Client: What surface of the large ribosomal subunit protein bL21, from an Anaerolineales bacterium, does this antibody Fv cover?

Target sequence: MKFAIVESGGKQYRAVEGTTIDVDRLAHEVGKKFDFERVLLVADGDTVSVGTPTVSVKVSATVVDHIKGPKVLSFKYRPKKRIRVRGGNRAHYTRLKIESIG

Starting Fv: VH: QVQLQESGPGLVEPSGTLSLTCAVSGGSMSNDYSWTWVRQTPGTGLEWIGEILAAGFTLYNPSLKSRVTISVDKSKNQFSLKLSSVIAADTAAYYCARLAQRYAALDYWGQGTLVTVSS VL: DIQMTQSPSSLSASVGDRVSITCRASQNINDKLNWYQQKPGKAPKLLINAASTLQSGVPSRVSGSGSGTDFTLTISSLQSEDFATYYCQQGDTVPLTFGQGTKVEIK

Modelled complex:
């Protein structure tokens, strides 16, 4: 099976052609096609390219959408003051379709 | 059918190094799979430690990365785990497992081995 | 890290009951959700990959559904061999993470 390991925003993702991944928000507009800047590994059966730290094999993706994760309550605790602050936060993600590997 | 078997010392002194080996039988170590270590404590559940391809590429849990090394010996059909500077919280059942890449599913597991960090 | 939250933490049921276990991811993981069964003293056993694809040898009374953040494992007619702890696991993002488990016990 052909797959790659890509890095985006300091996180690593498994990329397989025709599948989607949700990465931390990118600045690309919906519909934009681009190549990942950091590809750490490409494997195609017994043929493997291992990055030191990256490989030159291209992994192309298309921005499908920008989405928000679930709302997460947050608070800050300060032991000496016992301060409690509550707020709502939502992480922002970019959905990518993996178009091609190499 | 692929089978995995953990081995190594069950008792490790604090600040020492936990060292385990997983023997893979019933198939070769293909790069179509990753070779994975997972641990489990009664109170914290299952934790992925990291994985290695037969080609030597590794991924580690960031929470353990500074202390963990996973290596592979293709000629022996084995991969190994070293965890340095162990503490009581590292007491766990340690499993080796095969990971299928597309969905990162762990489709074959070893029986597990308990490692205790002595007080 | 993607947090996986299972519900309930435990349940009691009788042979023949229908049971459902839910798993919620803190971020969209598409269909990259795997389910495991673990019996005491044994390693986990993969039941379902890709949210709904049964592994070979898993009885058809076991099914999985969901996508995105909300997933369900269902056993339509519980049998004696189904009393175990069940875990979900996301395969989308490093580090791979597991739910805390759901213990299914004899009533």

Consultant: Mostly strands. The heavy chain covers a hydrophobic patch of Phe3, Ile5, Leu40, Leu41, Val48 and Val50 and surrounds Arg14, while the light chain runs along Gln12, Tyr13, Thr20, Asp22 and Tyr93. Numbering is sequential along each chain, and residues without a chain label are the target's. All structures and binding effects here are computed, with nothing measured.

Client: Take heavy-chain Glu51→Lys + Phe57→Trp + light-chain Val94→Ser. The glutamate forms a salt bridge with Arg14, the phenylalanine covers Ile5, Leu40, Leu41 and Val50, and the valine pairs backbones with Gln12.

Consultant: The predicted effect is negative, and the Fv docks differently. The lysine hydrogen-bonds to the Ser56 backbone, the tryptophan meets Lys2, Val42, Ala43 and Val57, and the serine grazes Gly102. Charge reversal beside Arg14 may contribute, though the swaps cannot be separated.

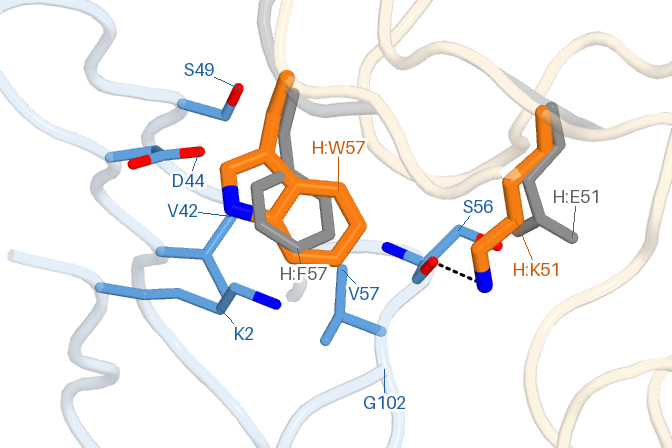
Heavy-chain Phe57→Trp + Glu51→Lys near Lys2, Val42 and Ser56, with the old binder overlaid on the new pose, old side chains gray, new ones orange and target residues blue. Each close-up shows one of several predicted models, with close polar atoms joined by dashes; only those that persist from model to model count as bonds in the text.

Client: What about heavy-chain Leu53→Lys + Leu99→Gly + light-chain Asp92→Leu? The original leucines contact Phe3 and Leu41, and Arg14, respectively; the aspartate skims Tyr13, Arg14, Ile21 and Asp22.

Consultant: Computed binding goes down sharply, and no reliable pose emerges. Putting charge on the hydrophobic patch and removing packing from Arg14 are both plausible causes.

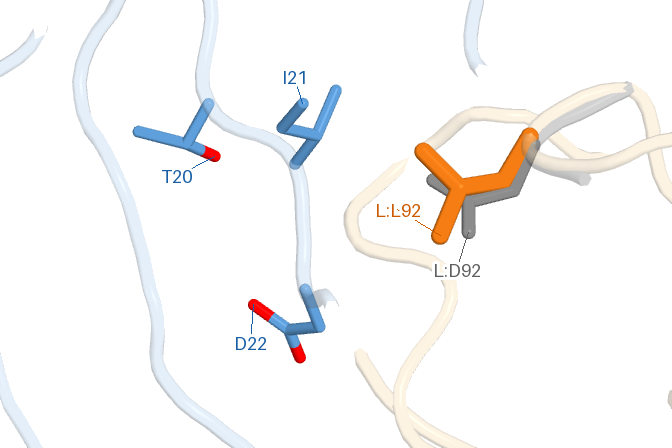
Light-chain Asp92→Leu near Thr20, Ile21 and Asp22, overlaid on the earlier pose.

Client: And heavy-chain Leu59→Phe + light-chain Gly91→Thr? The leucine rests against Ile5 and Gln12, and the glycine lies at the edge of Arg14.

Consultant: Predicted affinity is far lower, with the docking uncertain. Both swaps add bulk, so crowding is possible.

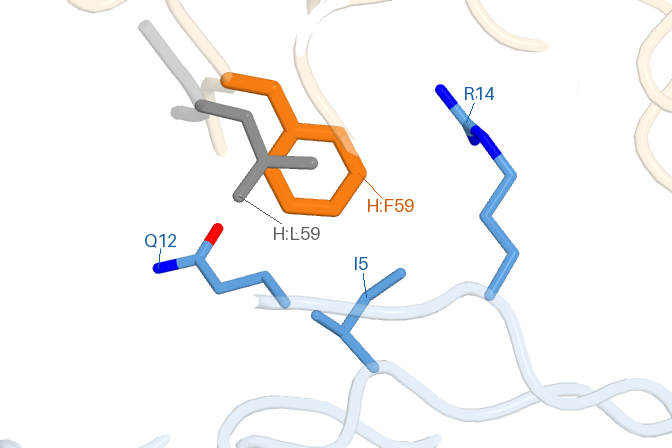
Heavy-chain Leu59→Phe with Ile5, Gln12 and Arg14.

Client: Heavy-chain Ala104 sits against Arg14. What does Ala104→Gly do?

Consultant: It is predicted to be severely damaging, leaving no dependable pose. Glycine removes a methyl group and frees the backbone, which may loosen CDR-H3 around the arginine.

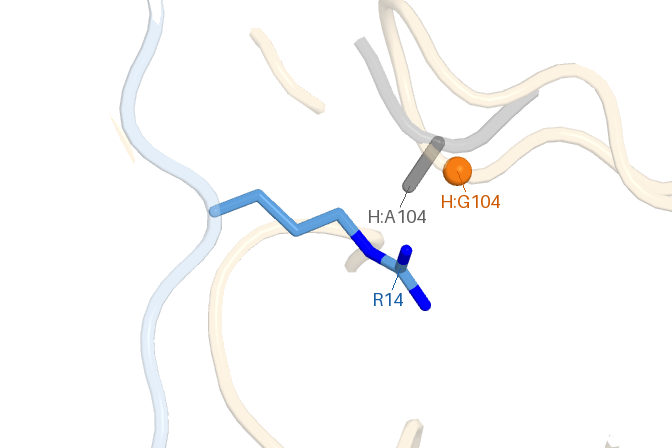
Heavy-chain Ala104→Gly beside Arg14.

Client: Consider heavy-chain Met29→Ile + Phe57→Lys + Leu59→Asn. The methionine has no stable target contact, while the other two share Ile5 in the hydrophobic patch.

Consultant: The predicted effect is strongly negative, and the Fv cannot be placed with confidence. Polar side chains probably suit that greasy surface poorly.

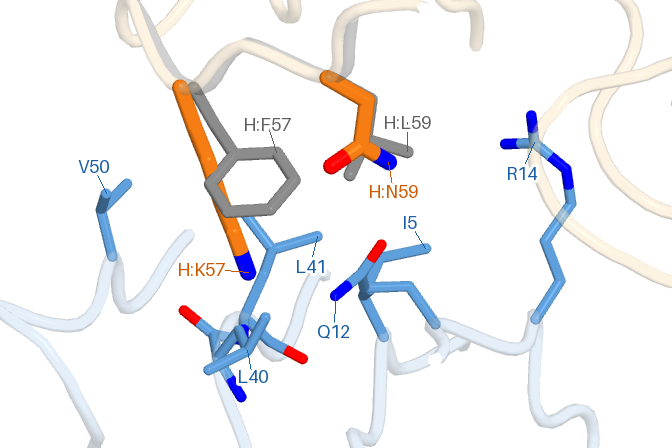
Heavy-chain Phe57→Lys + Leu59→Asn near Ile5, Leu40, Leu41 and Val50, overlaid on the earlier pose.

Client: How about heavy-chain Phe57→Tyr, adding a hydroxyl to the ring that covers Ile5, Leu40, Leu41 and Val50?

Consultant: That is predicted to impair binding. Tyrosine keeps Leu41 and Val50 but loses Ile5 and Leu40, and heavy-chain Leu59 lets go of Ile5 and Gln12. The hydroxyl may keep the ring from settling fully into the patch.

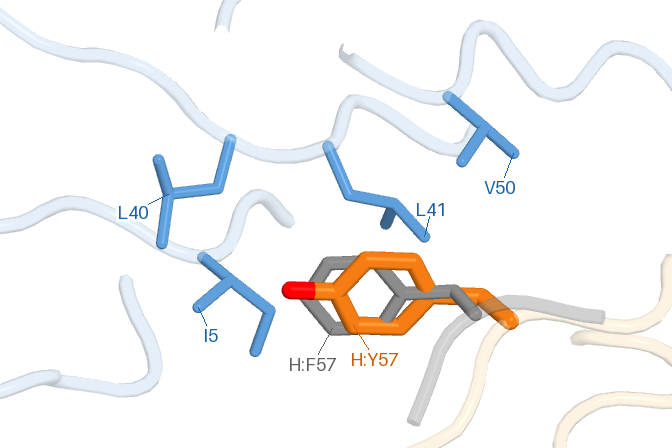
Heavy-chain Phe57→Tyr with Ile5, Leu40, Leu41 and Val50.

Client: What happens with heavy-chain Leu99→Arg, where the leucine leans on Arg14?

Consultant: Computed binding goes down steeply, with no trustworthy pose. A long, positive side chain would likely crowd and repel the target's arginine.

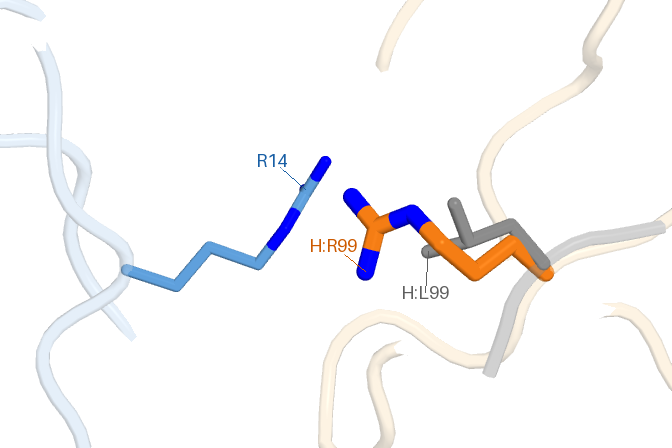
Heavy-chain Leu99→Arg beside Arg14, overlaid on the earlier pose.

Client: And light-chain Gly91→Pro, at the glycine that brushes Arg14?

Consultant: Predicted affinity is lower. Proline also just brushes Arg14, while heavy-chain Arg102 loses Met1 and light-chain Asn28 loses Asp22. Constraining the backbone may shift the loops.

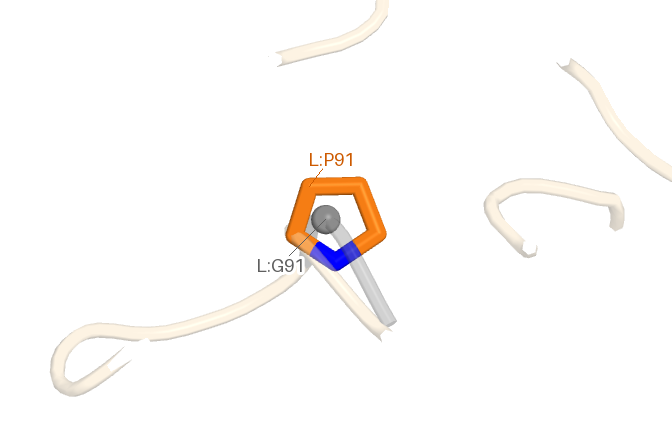
Light-chain Gly91→Pro, with no target residue near enough to draw.

Client: Light-chain Asn28 lies against Asp22. How does Asn28→Leu fare?

Consultant: It is predicted to improve binding, and this variant becomes the current lead. Leucine keeps Asp22, reaches Ile67 and Tyr93, and makes a backbone hydrogen bond to Tyr93. Light-chain Gln27 bonds to Lys11 and light-chain Thr69 meets Pro70, although some heavy-chain contacts with Met1 and Gln12 fade. Closer seating of CDR-L1 may explain the gain.

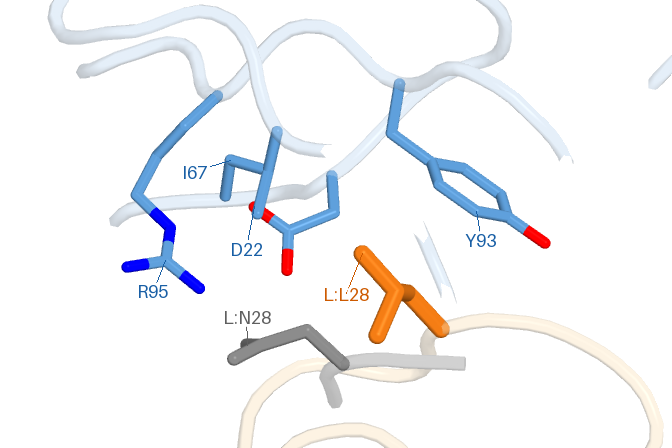
Light-chain Asn28→Leu with Asp22, Ile67, Tyr93 and Arg95.

Client: What of heavy-chain Gln101→Met? The glutamine touches Met1 and Phe3 and hydrogen-bonds to Arg14.

Consultant: Against the current lead, the predicted effect is negative. Methionine reaches the same residues but loses the hydrogen bond, and the light-chain backbone bond to Tyr93 also goes. Arg14 seems to favor a polar partner here.

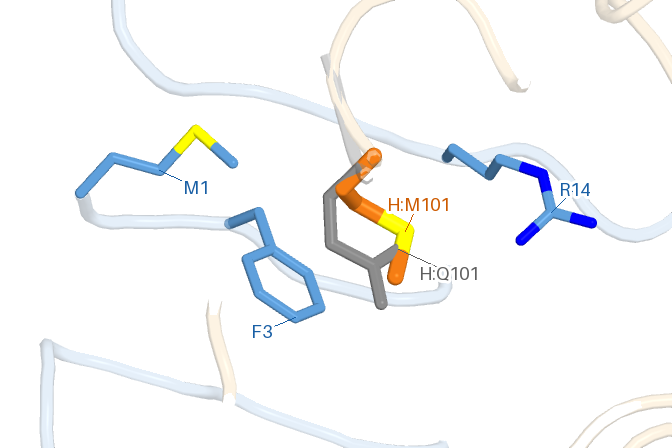
Heavy-chain Gln101→Met with Met1, Phe3 and Arg14.

Client: And light-chain Asn30→Ser, where the asparagine now contacts and hydrogen-bonds to Asp22?

Consultant: Computed binding goes down. Serine only skims Thr20 and Asp22, so in this setting it is probably too short to keep that bond.

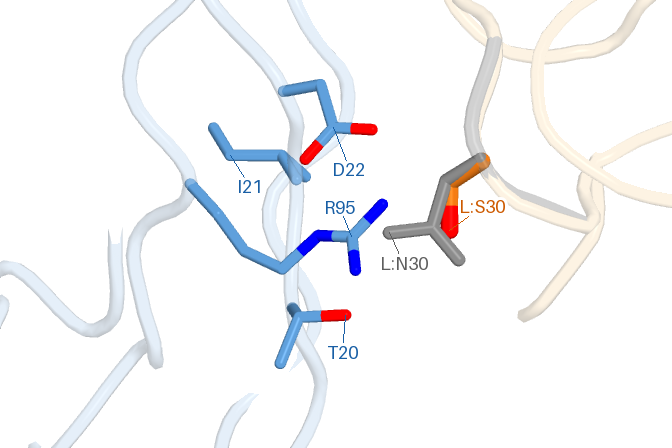
Light-chain Asn30→Ser with Thr20, Ile21, Asp22 and Arg95.

Client: Take heavy-chain Arg102→Glu + light-chain Leu28→Asn + Pro95→Met. The arginine grazes Met1, Val16 and Thr19, the leucine contacts Asp22, Ile67 and Tyr93, and the proline has no lasting target contact.

Consultant: The combination is predicted to be advantageous and becomes the current lead. The glutamate settles on Thr19, and the restored asparagine bonds to Asp22 while keeping the backbone bond to Tyr93, so that bond does not require leucine. The methionine stays clear of the target, but its neighbor, light-chain Val94, gains Ile5 and Tyr13, perhaps through a reshaped loop. No single swap can take the credit.

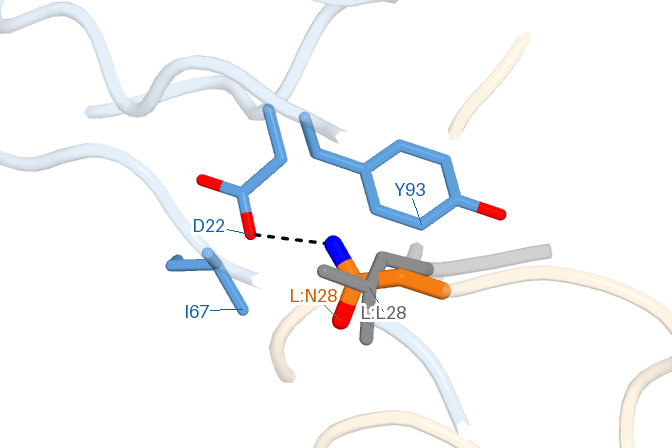
Light-chain Leu28→Asn with Asp22, Ile67 and Tyr93.

Client: What about light-chain Val94→Leu? The valine touches Ile5, Gln12 and Tyr13, and its backbone bonds to Gln12 and Arg14.

Consultant: Predicted affinity is lower. Leucine contacts Gln12 and Arg14 and keeps the bond to Arg14, but loses Ile5, Tyr13 and the backbone pairing with Gln12. Compact, beta-branched valine probably fits this strand edge better.

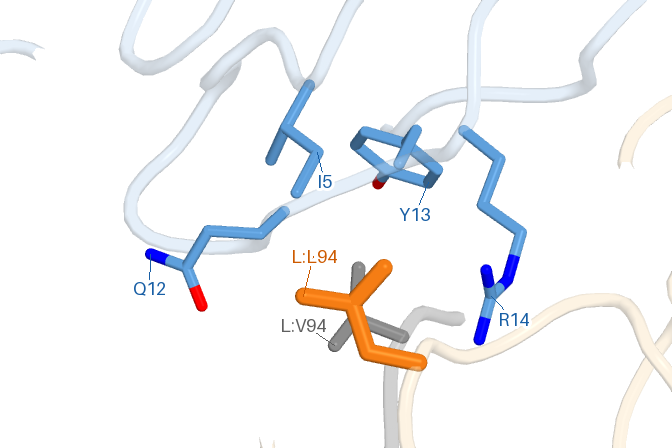
Light-chain Val94→Leu with Ile5, Gln12, Tyr13 and Arg14.

Client: And light-chain Asn30→Ser + Asp92→Leu? The asparagine now bonds to Thr20 and Arg95 and lies against Asp22; the aspartate scarcely reaches Tyr13 and Asp22.

Consultant: Computed binding goes up, making this the current lead. Serine gives up those bonds, while leucine lies against Tyr13 and heavy-chain Asn31 gains a bond to the Gly45 backbone. Trading an acid near Asp22 for hydrophobic packing may be what helps. Both swaps appeared earlier in variants with lower predicted affinity, so context seems to matter.

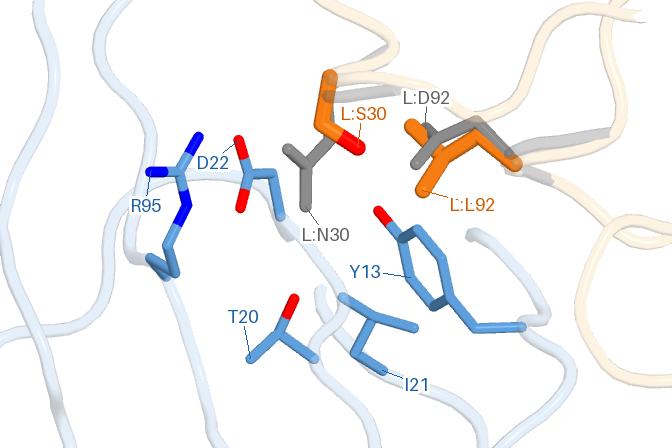
Light-chain Asp92→Leu + Asn30→Ser with Tyr13, Thr20, Asp22 and Arg95.

Client: How does heavy-chain Leu53→Asp + Phe57→Ser do? Together the originals cover Phe3, Ile5, Leu40, Leu41 and Val50.

Consultant: It is predicted to impair binding severely. The aspartate merely grazes Val48, and the serine Leu41, Val48 and Val50. Heavy-chain Leu99 also loses Arg14, and heavy-chain Gln101 its bond to it. Small polar side chains apparently leave the patch poorly covered.

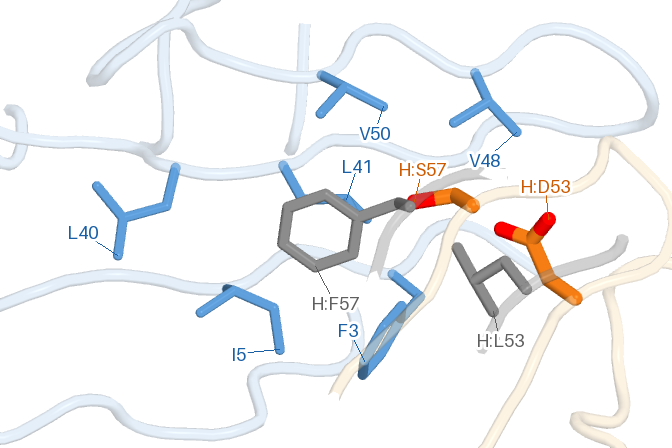
Heavy-chain Leu53→Asp + Phe57→Ser with Phe3, Ile5, Leu41 and Val50.

Client: What of heavy-chain Ser34→Thr + Phe57→Tyr? The serine is at the fringe of Arg14, and the phenylalanine still spans Ile5, Leu40, Leu41 and Val50.

Consultant: The pair is predicted to be tolerated, with about the same binding, and the current lead stays. Threonine remains peripheral, and tyrosine again keeps only Leu41 and Val50. Heavy-chain Leu53 picks up Val48, which may compensate.

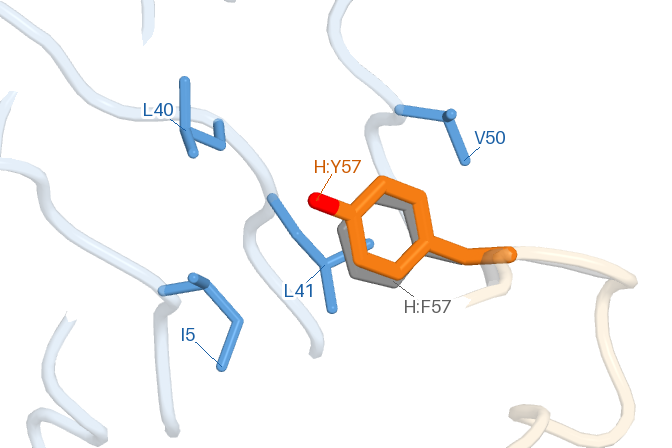
Heavy-chain Phe57→Tyr with Ile5, Leu40, Leu41 and Val50.

Client: Light-chain Leu96 has only a glancing contact with Arg14. What about Leu96→Pro?

Consultant: The predicted effect is roughly neutral, so the swap is not kept. Proline is just as marginal. Heavy-chain Phe57 loses Leu40 and heavy-chain Ala104 loses Arg14, suggesting that neither contact is essential in itself.

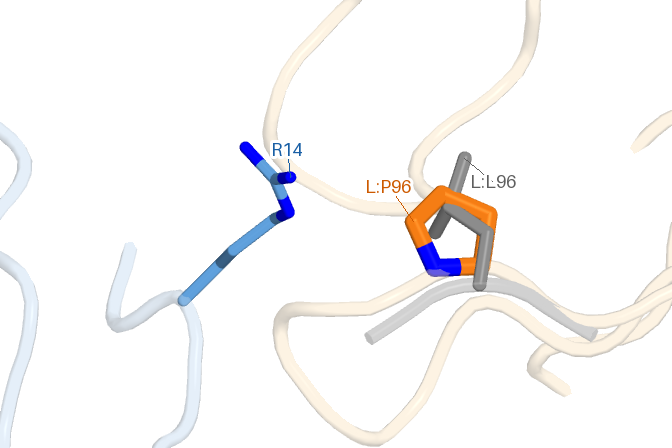
Light-chain Leu96→Pro beside Arg14.

Client: And heavy-chain Glu102→Trp + light-chain Leu92→Ile, where the originals rest on Thr19 and Tyr13, respectively?

Consultant: Computed binding goes down. Tryptophan keeps Thr19, but isoleucine only skims Tyr13 and Asp22. Branching nearer the backbone may hinder its reach, though the tryptophan could also contribute.

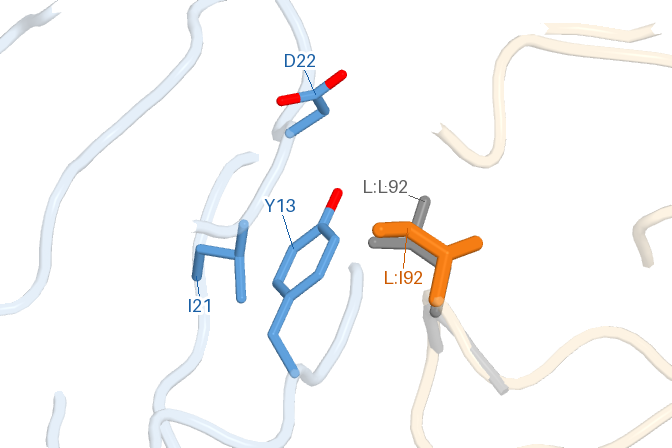
Light-chain Leu92→Ile with Tyr13, Ile21 and Asp22.

Client: Which design comes out best overall?

Consultant: The one carrying heavy-chain Arg102→Glu + light-chain Asn30→Ser + Asp92→Leu + Pro95→Met. Its predicted affinity is far higher than the starting design's, and its interface is modelled with confidence.

Final Fv: VH: QVQLQESGPGLVEPSGTLSLTCAVSGGSMSNDYSWTWVRQTPGTGLEWIGEILAAGFTLYNPSLKSRVTISVDKSKNQFSLKLSSVIAADTAAYYCARLAQEYAALDYWGQGTLVTVSS VL: DIQMTQSPSSLSASVGDRVSITCRASQNISDKLNWYQQKPGKAPKLLINAASTLQSGVPSRVSGSGSGTDFTLTISSLQSEDFATYYCQQGLTVMLTFGQGTKVEIK

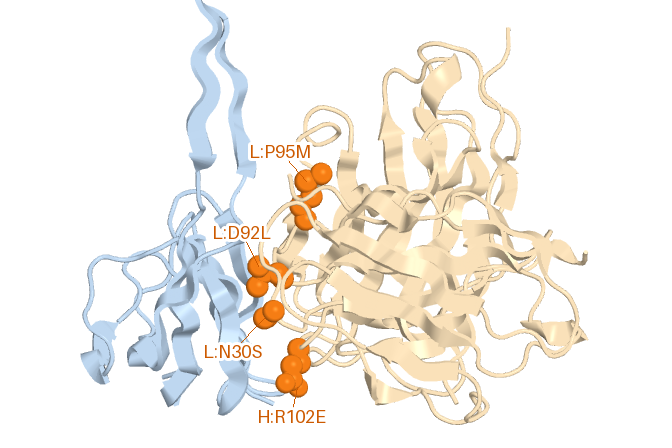
The whole final complex, with the target pale blue, the binder pale orange and side chains that differ from the start as orange spheres.

Client: So what does this target want from a binder?

Consultant: The predictions favor hydrophobic side chains at heavy-chain Leu53, Phe57 and Leu59 over the patch around Phe3, Ile5 and Leu41. Around Arg14, they favor an acid at heavy-chain Glu51, a hydrogen-bonding amide at heavy-chain Gln101, and nonpolar support from heavy-chain Leu99 and Ala104. Light-chain Val94 suits the Gln12 strand, light-chain Leu92 covers Tyr13, and light-chain Gln27 and Asn28 provide hydrogen bonds to Lys11, Asp22 and Tyr93.

They disfavor positive charge beside Arg14, charged or small polar residues on the hydrophobic patch, glycine at heavy-chain 104, proline at light-chain 91 and leucine at light-chain 94.